# Designing a minibinder for PtsN

The target is the PTS IIA-like nitrogen-regulatory protein PtsN from Paracoccaceae.

Target sequence: MEIRDLLALEAVCRQSRASSKKQLFNDIAAKAAEVYGLDPRSVFEALMDREKLGGTGMGRGVAAPHARLAGVEDIRGVFVKLDKPLDFDAADGLPVDLVFALIAPEDAGADHLRALARVSRALRDGGVCAKLRSCTEQSALHAVLSEKVQTRAA

Starting binder sequence: QKRSRRRRRIRILRLETRLFLRILIRLAEYLEENGIENEGFRRFIERMYAEYMRLQEEMRRVIRR

This is the structural model for those sequences.
Amino acid sequence: MEIRDLLALEAVCRQSRASSKKQLFNDIAAKAAEVYGLDPRSVFEALMDREKLGGTGMGRGVAAPHARLAGVEDIRGVFVKLDKPLDFDAADGLPVDLVFALIAPEDAGADHLRALARVSRALRDGGVCAKLRSCTEQSALHAVLSEKVQTRAA
Amino acid sequence: QKRSRRRRRIRILRLETRLFLRILIRLAEYLEENGIENEGFRRFIERMYAEYMRLQEEMRRVIRR
Repeated sequence: MEIRDLLALEAVCRQSRASSKKQLFNDIAAKAAEVYGLDPRSVFEALMDREKLGGTGMGRGVAAPHARLAGVEDIRGVFVKLDKPLDFDAADGLPVDLVFALIAPEDAGADHLRALARVSRALRDGGVCAKLRSCTEQSALHAVLSEKVQTRAA
Repeated sequence: QKRSRRRRRIRILRLETRLFLRILIRLAEYLEENGIENEGFRRFIERMYAEYMRLQEEMRRVIRR
């Protein structure tokens, strides 16, 4: 499973001015509607409901909000780079500026977990995160996110 | 006392949910990195993911109260 299979170029938000999780998830839902044809209210509600159970901050400025949603055919991603870091209740206490949201079918099962693991692997890489933080262009961000997948030759 | 016990339970459930997810992610990463495509491991991951979903549902019920 490769990040390029989850994340459309157009679903990369290179600069977000969101100042709260609620605003961020609303922006993510709007992008998912625009790019993937998903219902924005359903996406927003699913992500918010999951986040209320315990923040999805992964540490080192990274969060991976995720939810299952009825009517979704494929696992879809939205990447957001925040202008100002947000509090995501991450274990290391650091605020988050890199967000990779995943929206999965209700019956995705292990594939949803595989997608989360692939995203986690990429965003635990300090070199990858440094490149993402220094990039200002949508296409460059998308390329950086896709890089590490090819070394596995899966 | 009831309120204190409930707050403690919510805190524990949130910690358990985060730890369980972290473990599942690391296990899935390990299987992918080593090319393990055994059906038994697939079913084990499916059951563990289902348990993760069950913990979320339990948390929803506790928080709603």

All structures and effects on binding described here are computed estimates, untested by experiment.

## Round 1: R14Y, G35F and Y49R

How does predicted affinity change with R14Y, G35F and Y49R?

It falls sharply, so the starting design remains the running best. In that design, binder R14 hydrogen-bonds to the backbone of target K52, while binder G35 sits in a loop with no stable target contact. Binder Y49, on the second helix, lies against target G109, H112 and L113. The variant cannot be placed reliably on the target. Arginine may suit that largely nonpolar patch poorly, but any of the mutations could be responsible.

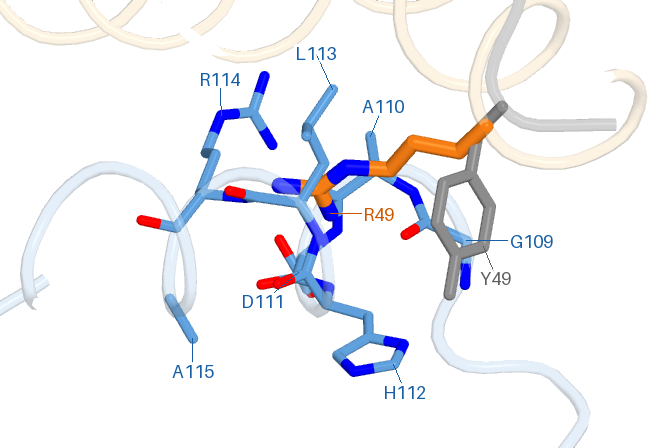
Y49R, overlaid on the earlier pose near target H112 and L113, with the old side chain gray, the new one orange and target residues blue. In every panel, a dashed line is a polar contact in that particular model; the text goes by what most predictions agree on, which may be fewer bonds.

## Round 2: L24E, I25L and E29D

Does the variant with L24E, I25L and E29D retain, exceed or fall short of the running best's predicted binding?

It falls short and is dropped. On the binder's first helix, L24E trades a nonpolar contact with target L113 for a salt bridge to target R50 and a hydrogen bond to H66. Binder L25 still meets target L116. Binder D29 pairs with target R121 and R124 but loses the hydrogen bond to S120. The pose shifts, and the new salt bridges apparently fail to offset the losses.

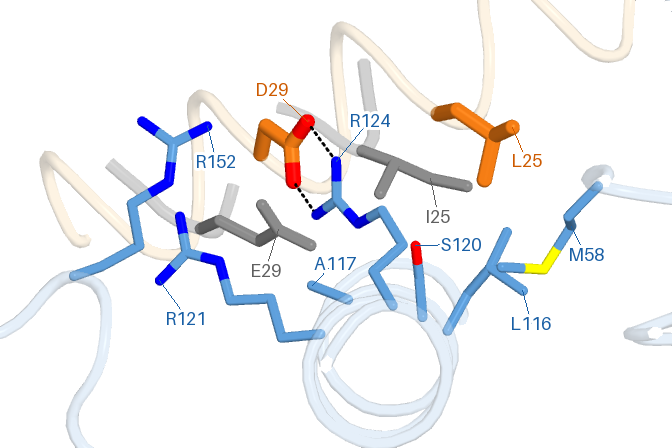
E29D and I25L near target L116, S120, R121 and R124.

## Round 3: E32P

Would E32P make the binder better?

Probably not; predicted binding looks about the same, and E32 stays. Proline removes this first-helix position's salt bridge to target R114, although binder L31 now touches that arginine. The bridge appears dispensable.

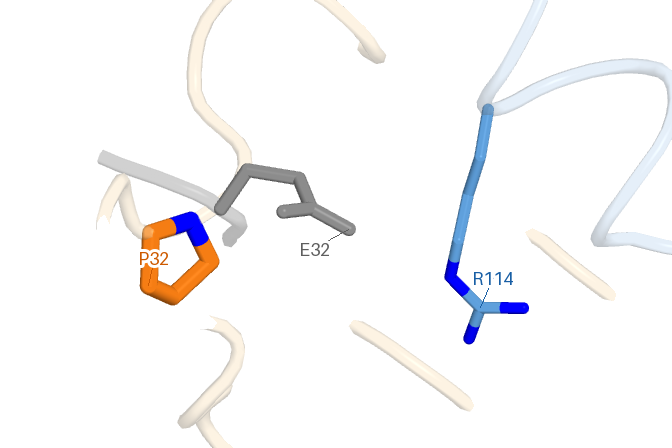
E32P beside target R114.

## Round 4: Y49F

If Y49F were made, would predicted binding suffer?

No, it would improve, and this variant becomes the running best. Removing the hydroxyl costs a hydrogen bond to target H112, but the ring keeps its contacts with H112 and L113 and now reaches L116 instead of G109. Binder R14 also gains a hydrogen bond to the backbone of target L53. The patch seems to favor a nonpolar ring over a polar tip.

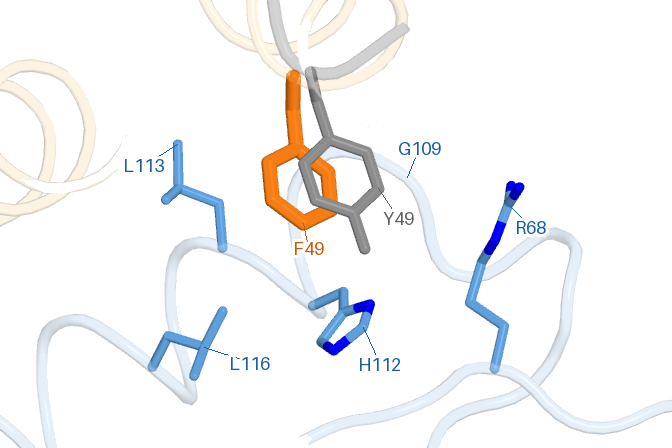
Y49F among target G109, H112, L113 and L116.

## Round 5: E33Q

What happens to predicted affinity with E33Q?

It holds steady, and the mutation is not kept. Binder E33, on the first helix, forms salt bridges with target R121 and R152. Glutamine gives up both while still resting against R121, which suggests that this charge adds little.

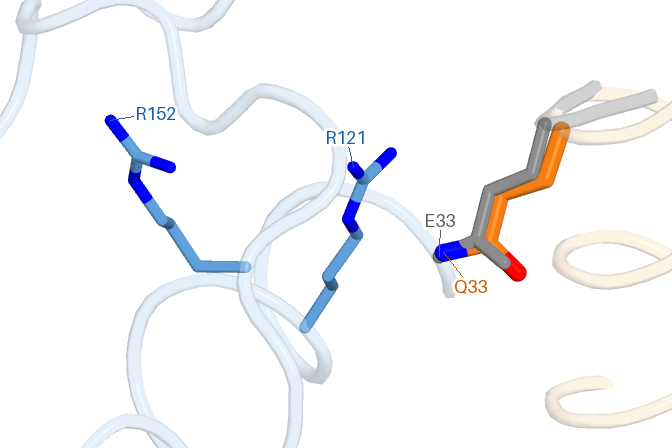
E33Q near target R121 and R152.

## Round 6: Q56M

Does the Q56M variant match, beat or trail the running best in predicted binding?

It roughly matches it, so Q56 stays. This second-helix glutamine touches target L53, and methionine reaches R50 as well. Binder Y52, however, loses its hydrogen bond to target H66, so gain and loss may cancel.

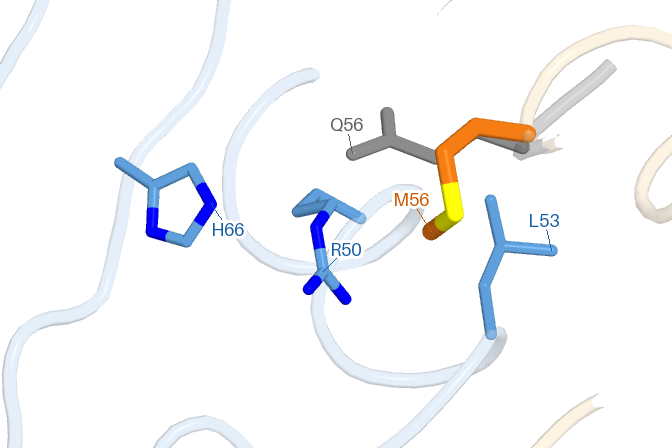
Q56M near target R50, L53 and H66.

## Round 7: E46L

Would E46L improve the binder?

Probably not; predicted binding looks far worse, and E46 is retained. This second-helix glutamate only grazes target G109 and A110, while leucine sits against A110. Binder R14 loses its hydrogen bond to the target L53 backbone, but these contacts hardly explain so large a drop. Target G109 and A110 begin a helix, where exposed backbone NH groups may favor an acidic neighbor.

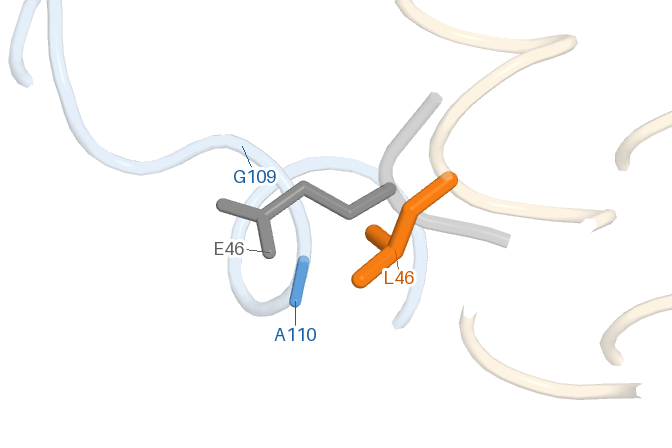
E46L beside target G109 and A110.

## Round 8: R18P, Q56L and I63R

If R18P, Q56L and I63R were made, would predicted binding suffer?

Yes, severely, and none is carried forward. Beforehand, binder R18 hydrogen-bonds to the backbone of target D89, while binder Q56 touches target L53 and binder I63 brushes it. Afterward, no dependable pose emerges. Proline within the first helix is a plausible cause because it interrupts backbone hydrogen bonding, though its effect is not isolated.

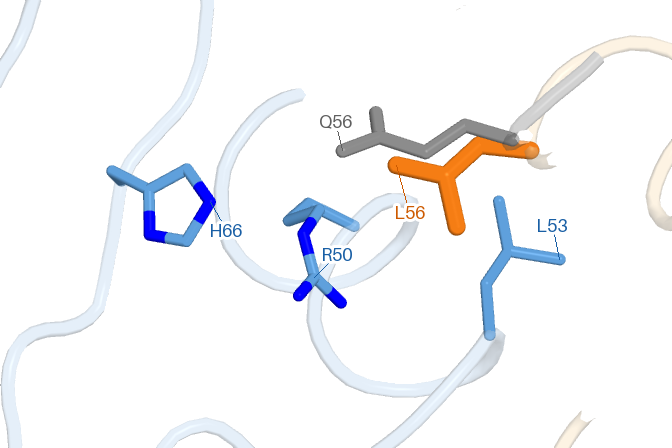
Q56L near target R50, L53 and H66.

## Round 9: F49Q

How does F49Q affect predicted affinity?

It falls steeply, so F49 stays. The binder's ring covers target H112, L113 and L116, whereas glutamine reaches only G109. Together with Y49F, this suggests that the position needs a large, nonpolar side chain.

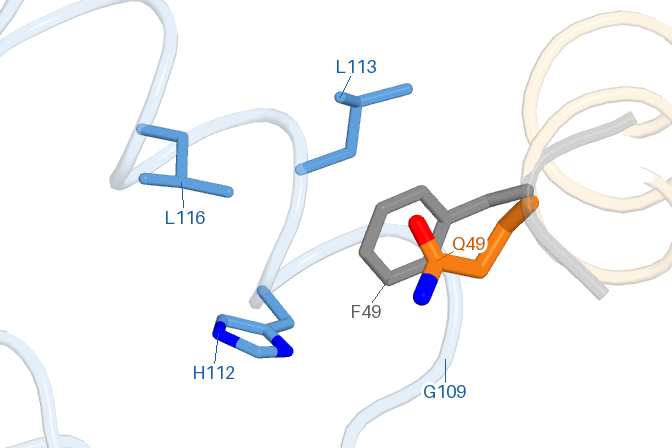
F49Q with target G109, H112, L113 and L116.

## Round 10: R26A, Q56L and M59A

Does the variant with R26A, Q56L and M59A retain, exceed or fall short of the running best's predicted binding?

It retains it, and the running best is unchanged. R26A removes a first-helix positive charge beside target R124, along with their contact. Binder L56 touches target R50 and L53, and binder A59 still reaches L53. Relieving the likely repulsion brings no net benefit in this combination. Q56L is tolerated here, which points toward its companions as the trouble in round 8.

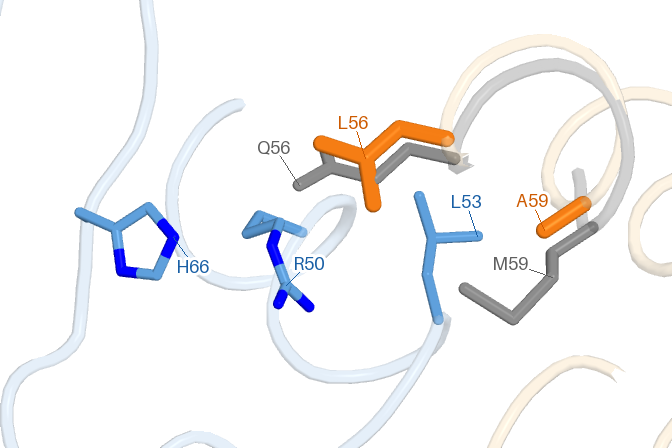
Q56L and M59A near target R50, L53 and H66.

## Round 11: L21P

Would L21P make the binder better?

Probably not; predicted binding looks much worse, and L21 stays. This leucine lightly touches target H66, L113 and L116, while proline only skims R50. Binder F49 also loses contact with target L116. With so little direct contact at stake, distortion of the first helix is the likelier explanation.

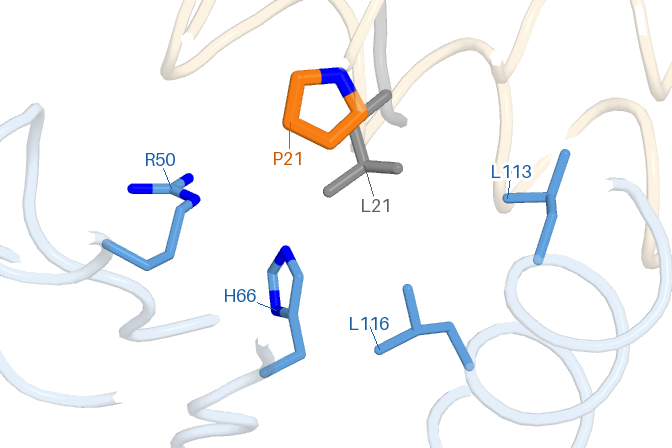
L21P near target R50, H66, L113 and L116.

## Round 12: I45L

If I45L were made, would predicted binding suffer?

No, it would improve, and L45 joins F49 in the running best. On the second helix, isoleucine scarcely reaches target L113, while leucine settles against it. Binder F49 exchanges its contact with target L116 for G109, and binder E32 gains a hydrogen bond to the target M1 backbone. Leucine branches farther from the backbone and is more comfortable in a helix, either of which may help.

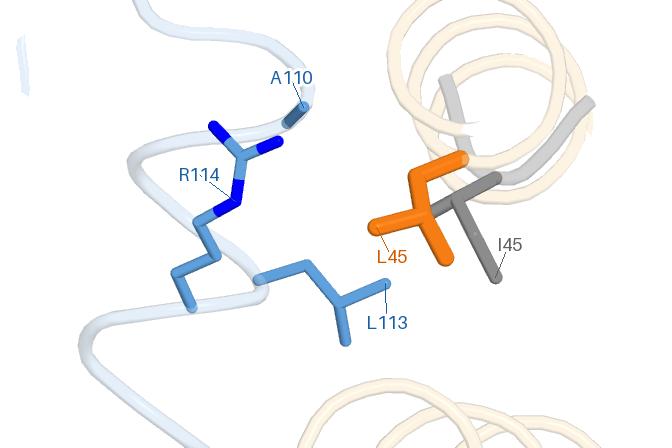
I45L near target A110, L113 and R114.

## Round 13: T17I, Q56L and I63Y

How does predicted affinity respond to T17I, Q56L and I63Y?

It rises, and all three enter the running best. Binder T17 has no stable target contact, whereas isoleucine brushes target R50 and L53. Binder L56 adds target R50 to its L53 contact, and binder Y63 touches L53 as isoleucine did. Binder R42 and L45 gain contact with target A110, while binder R14 loses its hydrogen bonds to the target K52 and L53 backbone. Better nonpolar coverage around target L53 may explain the gain, but no single mutation can be credited.

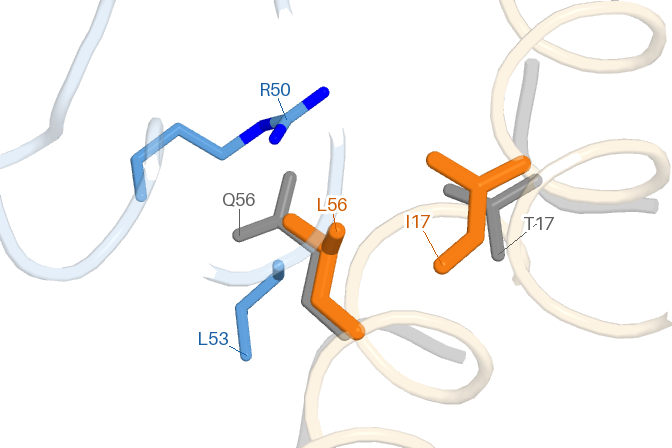
Q56L and T17I near target R50 and L53.

## Round 14: E29N

Does the E29N variant match, beat or trail the running best in predicted binding?

It about matches it, so E29 stays. Asparagine replaces salt bridges to target R121 and R124 with hydrogen bonds to R121 and the A117 backbone. Binder E32 and E33 lose their salt bridges too. A neutral polar side chain seems sufficient beside these arginines.

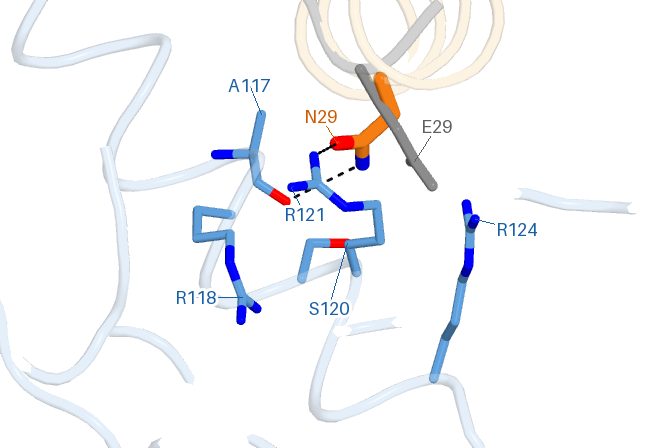
E29N near target A117, R121 and R124.

## Round 15: R42M, Y52D and M53Q

Would R42M, Y52D and M53Q improve the binder?

Probably not; predicted binding looks far worse, and the set is discarded. All three lie on the second helix. Binder R42 forms a salt bridge with target D111, binder Y52 hydrogen-bonds to target R50 and H66, and binder M53 rests against target R68. The variant has no trustworthy pose. Losing a charge pair, an aromatic ring and a nonpolar contact together may be too much, though their shares are unknown.

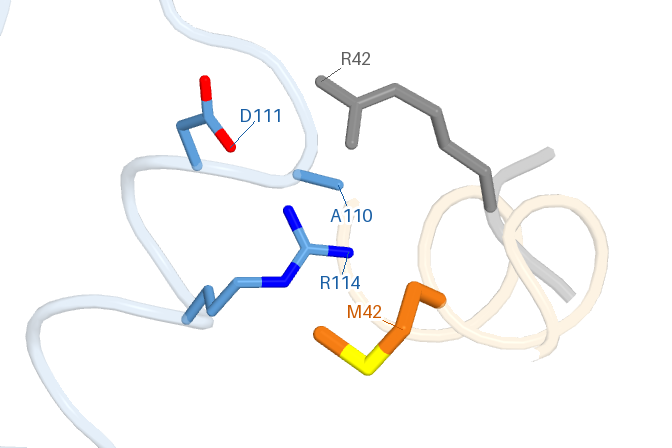
R42M near target A110, D111 and R114.

## Round 16: E29D, E46V and M59A

If E29D, E46V and M59A were made, would predicted binding suffer?

Yes, greatly, and the running best stands. Binder D29 keeps both salt bridges to target R121 and R124, while binder A59 now only grazes target L53. Binder E46 hydrogen-bonds to the backbone of target A110, which valine's side chain cannot do. Binder R42 also loses its bridge to target D111. The result echoes E46L and makes E46V the leading suspect, although the other mutations may contribute.

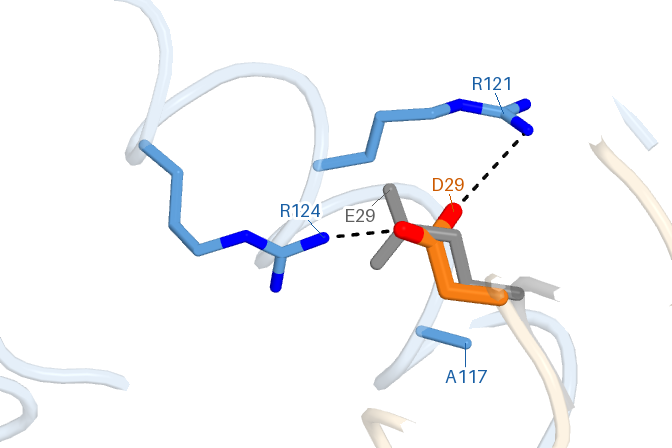
E29D near target A117, R121 and R124.

## Round 17: R5E

What does R5E do to predicted affinity?

It holds steady, and the mutation is not adopted. Neither side chain makes a stable target contact from this early part of the first helix, which probably explains why reversing the charge matters little.

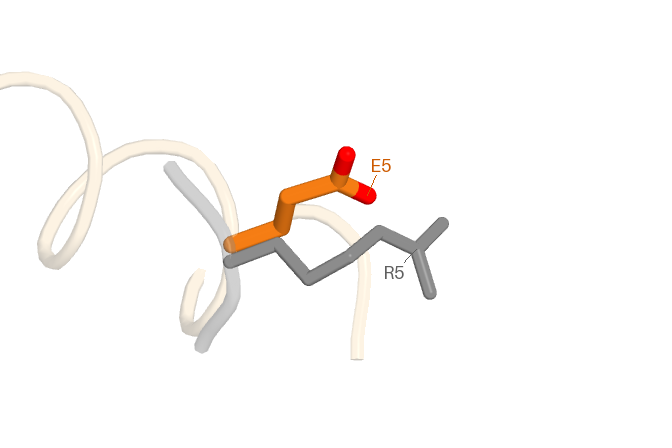
R5E, with no target residue close enough to be drawn.

## The final design

The overall best comes from round 13 and carries T17I, I45L, Y49F, Q56L and I63Y. It is predicted to bind far better than the starting design, with a confidently modeled interface.

Final binder sequence: QKRSRRRRRIRILRLEIRLFLRILIRLAEYLEENGIENEGFRRFLERMFAEYMRLLEEMRRVYRR

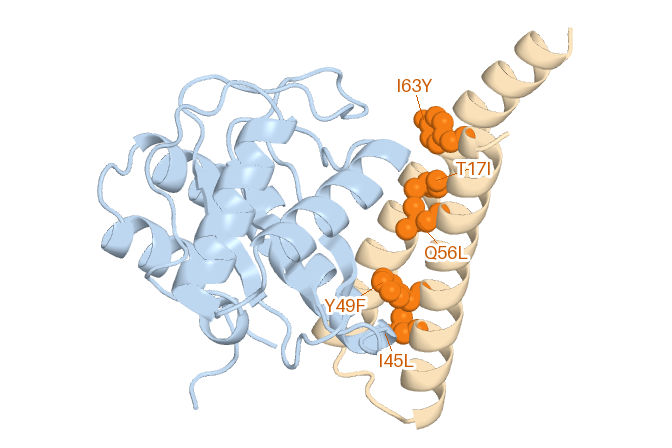
The final complex, with the target pale blue, the binder pale orange and side chains that differ from the start as orange spheres.

## What PtsN wants from a binder

The predictions favor nonpolar coverage of the target helix bearing A110, H112, L113 and L116. The clearest preferences are phenylalanine at binder position 49 and leucine at 45, with binder L24, I25 and A28 covering the same helix. Around target R50 and L53, they favor binder I17, L56 and Y63 as a group.

Among the binder's polar contacts, E46 looks most worth preserving. R42 and Y52, along with nonpolar M53, are prudent to keep, though they are only changed together. The individual charges at binder positions 29, 32 and 33 appear optional.

The predictions argue against proline within the binder's first helix at position 21 and possibly 18, although position 32 tolerates it. They also disfavor glutamine and probably arginine at binder position 49, and leucine and probably valine at 46.